Side-chain swaps in a nanobody against a DUF4145 protein

The target is a DUF4145 domain-containing protein from Pseudobacteroides cellulosolvens.

Target sequence: MLNNFKFRELTPENFFEYDKRGSNKEISRELAIEATKFFFEAQLSEKVPKDTRELFEVARAVMIYGVNFYPLYTVGAEQLFRVAENALRMKCNQTGIVPNQGKYMFANMLGALVGNRVIDREHIDIWYSFKKLRNIFSHPEFQQLFPPGDVLDWMDLVSEYINRLFE

Starting nanobody, numbered sequentially along the chain: QVQLVESGGGLVQPGGSLRLSCAASGFTLSNYYNYWVRQAPGKGPEWLSHMGSENGGTKYTDSVKGRFTISRDNAKNTLYLQMNSLKPDDTAVYYCVADRPGPPYFAYWGQGTQVTVSS

This is the structural model for those sequences.
């Protein structure tokens, strides 16, 4: 299994080429464009702080180059955790709510915002699910990857709940 | 052994409907990113629709939104594409694709099924 597997080798001459990933069909320019368009559907509202919106665009940028190097889809999903964490921090700053022990870490900020009813208690598990994106690459023995469809679902979910937070 | 087998294509009049099926064997389809691609004669392939893995949502390209519906029956390990209000421009070979998320990662393509929309 592993002796037949490797990520494509990137070079200065081939970095713009598509990642075939061992597909039994060639990846065409048209297919790559159509697949990439889906990553432009999720949008953060203008009510969301600019810093948070800019981090979301970084996540999008990483994901769209997954067509050239497949692991970037998953790396972009990890960046979505940073977007969600930044959104919680911006909301704490906007409201003056101080996280427990003054620690501006994801769990402390989320707990404080739920405890002060800024975030609905029924959504706490959804927000906690975003922490999973932080640890996607925690396996030192091998690289786990998510397909672009799953990454798109995370992108939709993260954007939906950030938009709710600032509506 | 991993296989994807499309069926349900054929000749249909404009305005008609077809349902394409994609039966998967050798793996669990809901653990993969599933999508439909079509290729018309002399044209490049077009990504039509996809469905994420176990809890995934659906997305459609603009040319088929509102007319085509992707679905999956996990008990039958089968992906579907319901095609309504068919137009001559929908004439193509339709392929089912399952995208493997782990090593060795690659997309499995079926053999394709022909859809012809003609009066």

Binding outcomes here are judged from predicted structures, so both are computed rather than measured.

The first variant swaps E to I at position 54 in CDR2, which increases the binder's predicted affinity. The starting design has no reliable pose, whereas I54 rests against target D150, D153 and W154 and hydrogen bonds to D153 through its backbone. Removing a negative charge beside two aspartates probably helps. This becomes the parent sequence, the best so far and the base for further swaps.

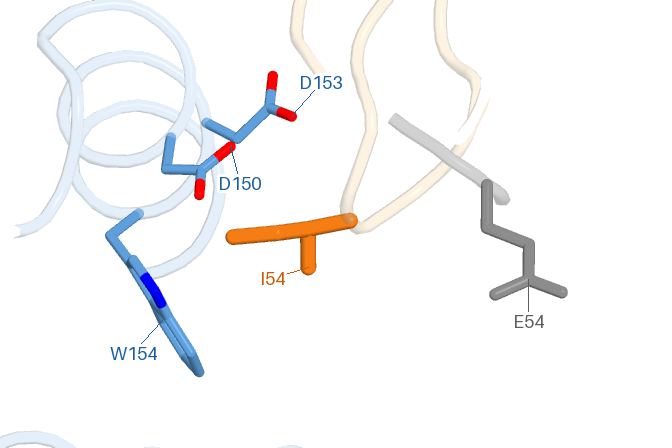
E to I at position 54, with the old binder laid onto the new pose, the old side chain in gray, the new one in orange and target D150, D153 and W154 in blue. Dashes in these pictures mark polar contacts in a single prediction; the text counts only contacts that most of the models share.

With N to V at position 55 and D to E at position 99, the modelled complex is tighter than the parent's. Binder V55 packs against and backbone-bonds to target D153, which N55 only grazes. In CDR3, D99 lies along target P147 to G149, while the longer E99 forms a salt bridge with target R21 and a hydrogen bond to Y70. The pose also shifts, and neither swap can be credited alone. Both carry forward.

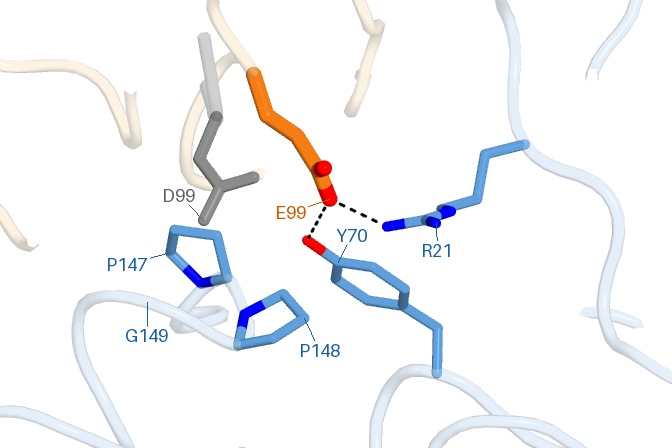
D to E at position 99, with target R21, Y70 and P147 to G149.

Following K to N at position 59, G to Y at position 102 and P to Q at position 103, predicted binding is far weaker, with no dependable pose. In the parent, K59 pairs with target E41 and D156, G102 bonds backbone to backbone with target L145, and P103 touches target F5, Q143 and L145. Lost charge pairing or a reshaped CDR3 could be responsible. The parent stays.

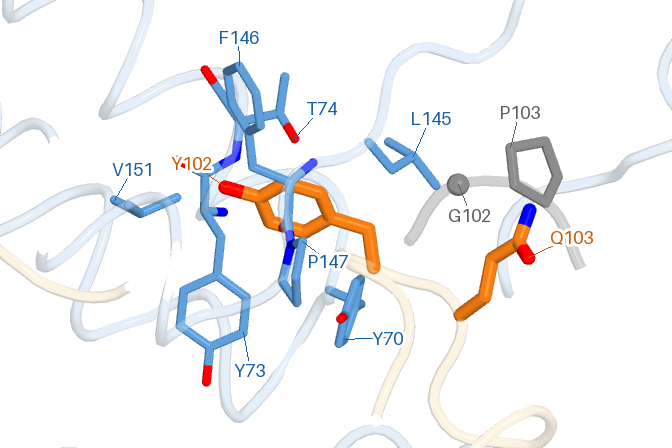
G to Y at position 102 and P to Q at position 103, laid onto the parent's pose near target Y70 and L145 to P147.

With G to N at position 57, E to F at position 99 and P to M at position 103 in place, the nanobody is expected to bind far worse. No convincing pose emerges. Phenylalanine cannot replace E99's bonds to target R21 and Y70, though changing binder G57, whose backbone binds target D153, or the binder's rigid P103 may also matter. None is kept.

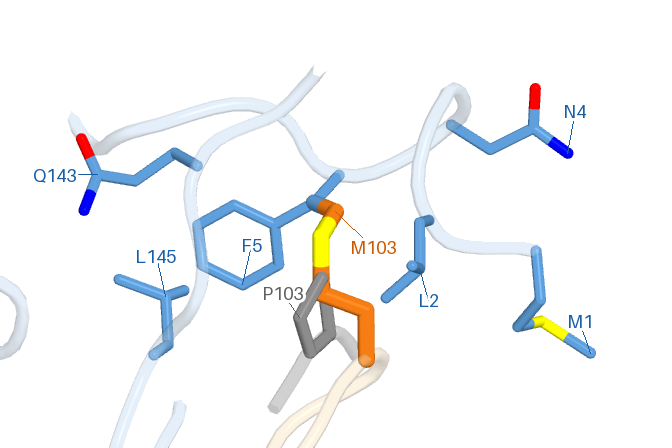
P to M at position 103, with target N4, F5, Q143 and L145.

In the variant with F to N at position 106, the predicted interaction is strengthened. This CDR3 phenylalanine lies across target G22, S23 and N24; the asparagine sits against R21 and makes a backbone hydrogen bond with G22. A smaller residue may let the two main chains meet. The swap joins the parent sequence.

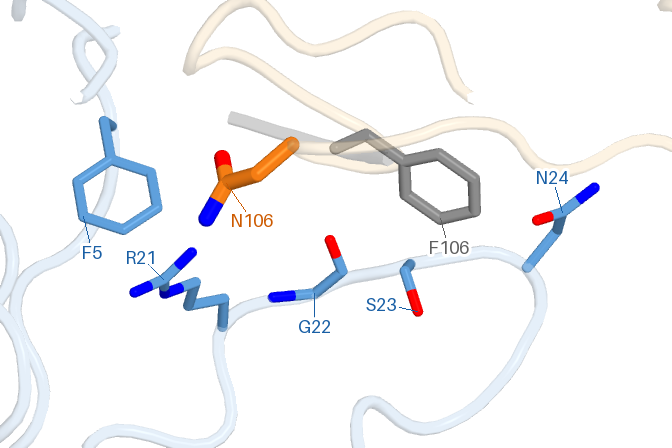
F to N at position 106, with target F5 and R21 to N24.

Swapping A to E at position 107 renders the binder less sticky in the prediction. A107 bonds backbone to backbone with target G22 and N24, and E107 trades that for a hydrogen bond to target S23. The charged side chain seems to disturb the main-chain pairing, so alanine stays.

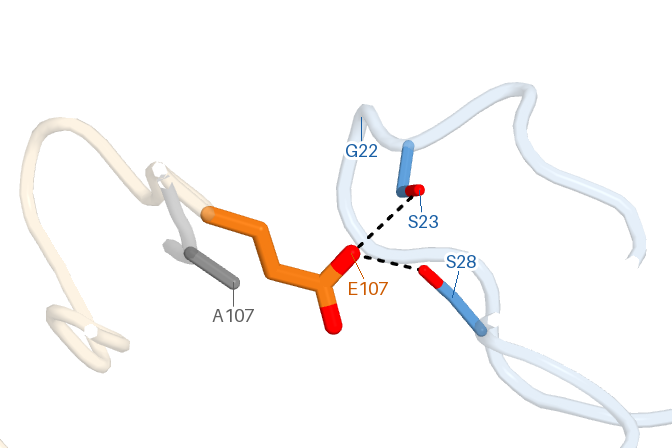
A to E at position 107, with target G22, S23 and S28.

Changing Y to D at position 33 and P to G at position 101 increases predicted affinity. In CDR1, Y33 covers target P147 to G149, whereas D33 hydrogen bonds to the backbone of G149 and D150, despite the latter's like charge. Binder G101 only brushes target Y70 and L145 to P147, where the proline packs. Binder Y35, W47 and H50 also gain bonds to the target backbone, suggesting that the smaller pair lets the nanobody settle better. Both swaps are kept.

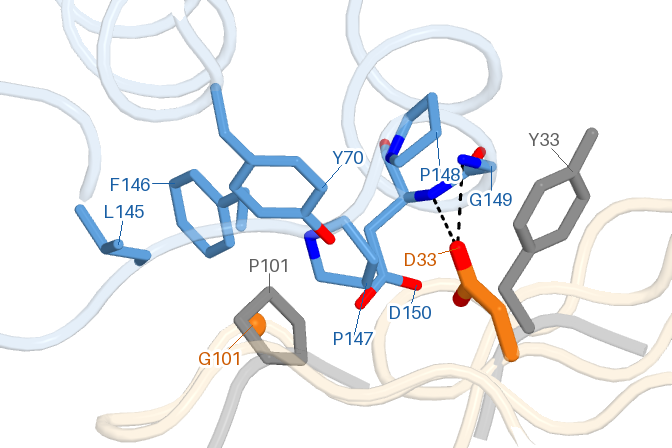
Y to D at position 33 and P to G at position 101, with target Y70 and L145 to D150.

The variant with V to T at position 55 is predicted to bind less tightly than the parent sequence. Threonine keeps valine's packing against target D153 and W154 and adds hydrogen bonds to D150 and D153, so the contacts don't explain the loss. The cost of stripping water from a hydroxyl is one possibility. Valine stays.

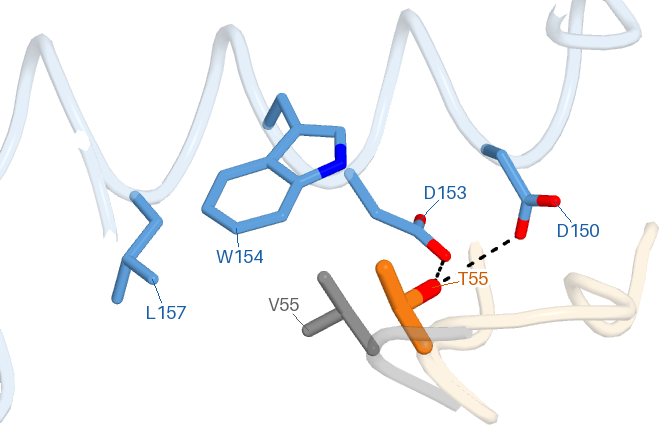
V to T at position 55, with target D150, D153, W154 and L157.

After G to I at position 101, the binder is computed to bind far more weakly. Isoleucine turns a glancing contact with target L145 into real packing, but binder Y35 and W47 lose their bonds to the backbone of target G149 and L31. A branched side chain here may lever other parts of the interface out of place. The swap is dropped.

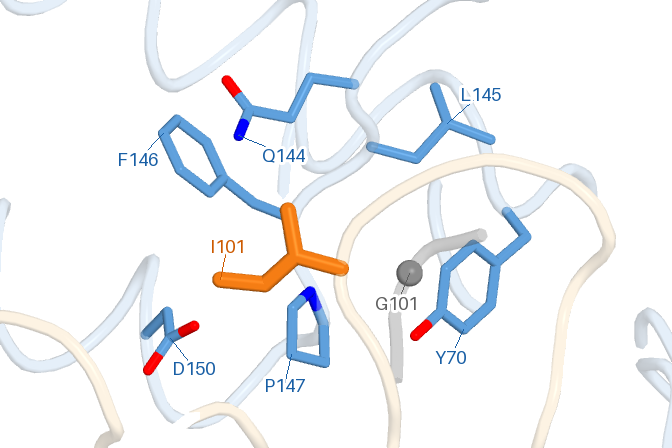
G to I at position 101, with target Y70, Q144 to P147 and D150.

With D to T at position 33 and R to N at position 100, the model suggests worse binding. T33 hydrogen bonds to target D150 but lacks D33's packing on P147 and its bonds to the target backbone. R100 only skims target Y70 and P147, and N100 has no lasting contact. Binder W47 also loses bonds to target L31, E34 and K37, so the harm may be indirect. Neither swap is retained.

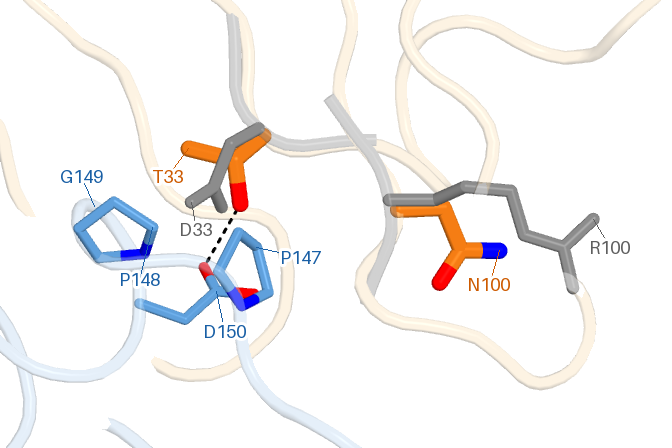
D to T at position 33 and R to N at position 100, with target P147 to D150.

In the variant with G to K at position 101 and P to F at position 104, the predicted interaction is greatly weakened, leaving no trustworthy pose. Both original residues make only faint contact, P104 with target N4 and F5. Crowding or an altered CDR3 shape is therefore a likelier cause than lost contacts. The parent is unchanged.

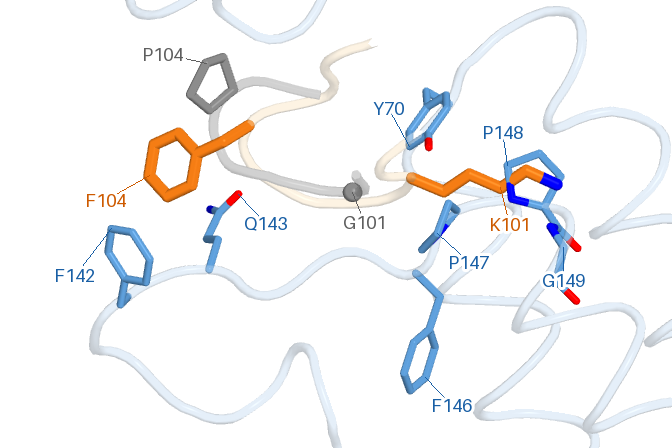
G to K at position 101 and P to F at position 104, laid onto the parent's pose near target Y70, Q143 and F146 to G149.

Together, D to V at position 33, V to L at position 55 and A to L at position 107 make the modelled binder stickier. V33 packs against target P147, G149 and D150, giving up hydrogen bonds but removing the charge conflict. L55 keeps valine's contacts with target D153 and W154. L107 preserves alanine's backbone bonds and adds packing against target S23 and I27, which suggests that glutamate's trouble here is not simply size. Their separate contributions are unknown, and all three enter the parent sequence.

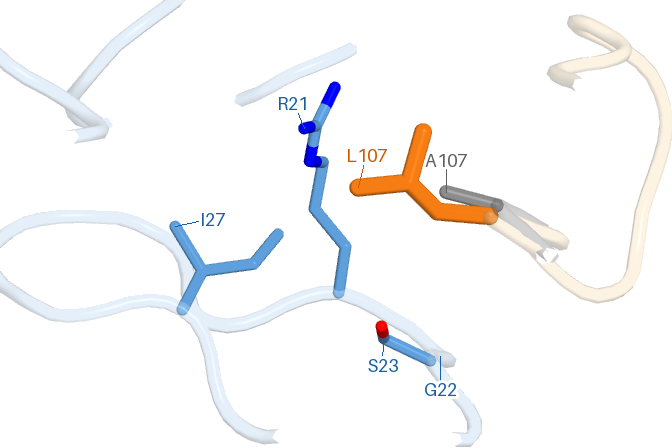
A to L at position 107, with target R21 to S23 and I27.

The swap of Y to F at position 105 leaves predicted affinity about the same. The CDR3 tyrosine touches target F5, R21 and Y70, while phenylalanine touches F5 and L145. The hydroxyl appears dispensable, with either ring meeting F5. The parent keeps tyrosine.

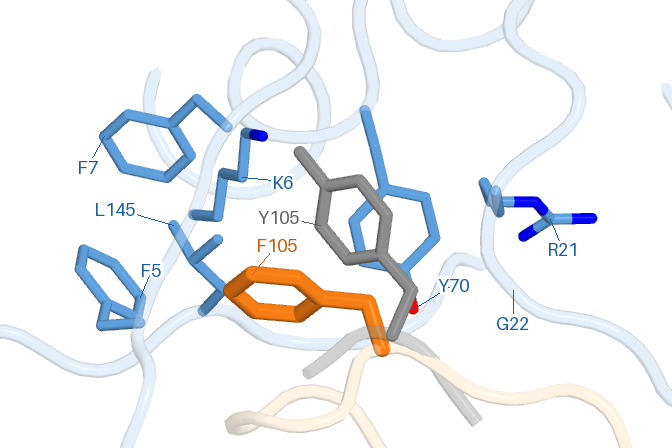
Y to F at position 105, with target F5, R21, Y70 and L145.

With I to P at position 54, P to G at position 103 and Y to H at position 108, the predicted complex is far looser than the parent's. None of the new residues holds a stable contact. I54 packs against target F146 and D150 and backbone-bonds to D150, an arrangement that proline, with its ring and missing amide hydrogen, could disrupt. Binder P103 and Y108 touch the target only lightly but might help shape CDR3. The swaps are discarded.

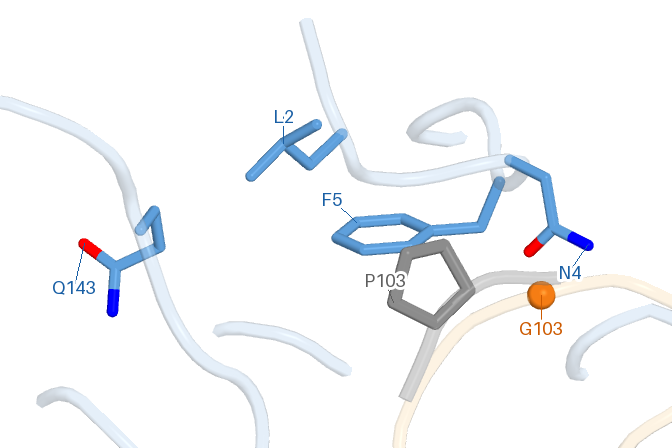
P to G at position 103, with target L2, N4, F5 and Q143.

Following E to S at position 99 and P to F at position 104, the binder is expected to bind much more weakly. Serine only grazes target P147 and loses glutamate's bonds to R21 and Y70, while binder P45 and W47 lose contacts around target L31. The missing salt bridge is a plausible cause. However, position 104, with no persistent contact as either residue, could act through loop shape. The parent stands.

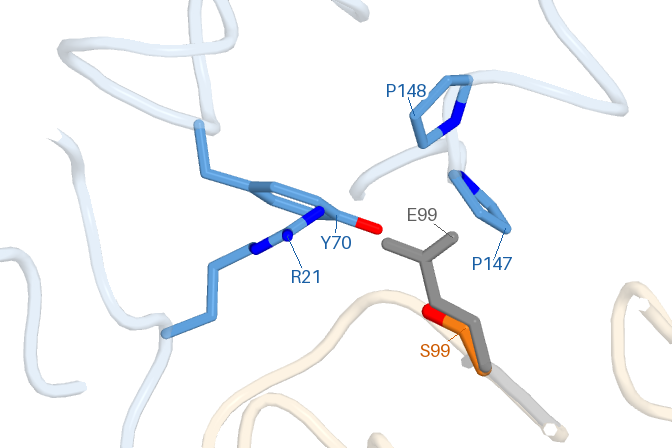
E to S at position 99, with target R21, Y70, P147 and P148.

The best design overall is predicted to bind far better than the start, with a confidently modelled interface. It carries V33, I54, L55, E99, G101, N106 and L107.

Final sequence: QVQLVESGGGLVQPGGSLRLSCAASGFTLSNYVNYWVRQAPGKGPEWLSHMGSILGGTKYTDSVKGRFTISRDNAKNTLYLQMNSLKPDDTAVYYCVAERGGPPYNLYWGQGTQVTVSS

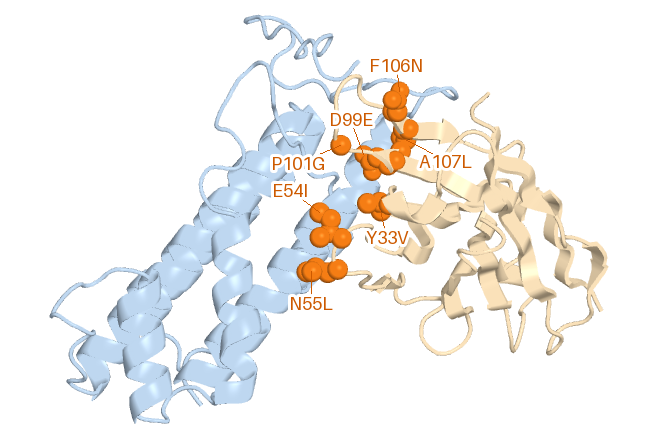
The whole final complex, with the target in pale blue, the binder in pale orange and side chains that differ from the start as orange spheres.

Against this target, the predictions favor aliphatic side chains at binder positions 33, 54 and 55, along target F146 to W154, and a glutamate at 99 that reaches target R21 and Y70. They also favor glycine at 101, asparagine over phenylalanine at 106, and a nonpolar residue at 107 that preserves backbone pairing with target G22 and N24. Either tyrosine or phenylalanine serves at 105. Binder W47 and W109 supply framework packing around target L31, and binder K59 pairs with target E41 and D156, so these look worth keeping. The predictions disfavor glutamate at 54 or 107, threonine at 55 and bulk at 101. Every variant replacing binder E99, P103 or P104 is also predicted to bind far worse, though always with other swaps alongside.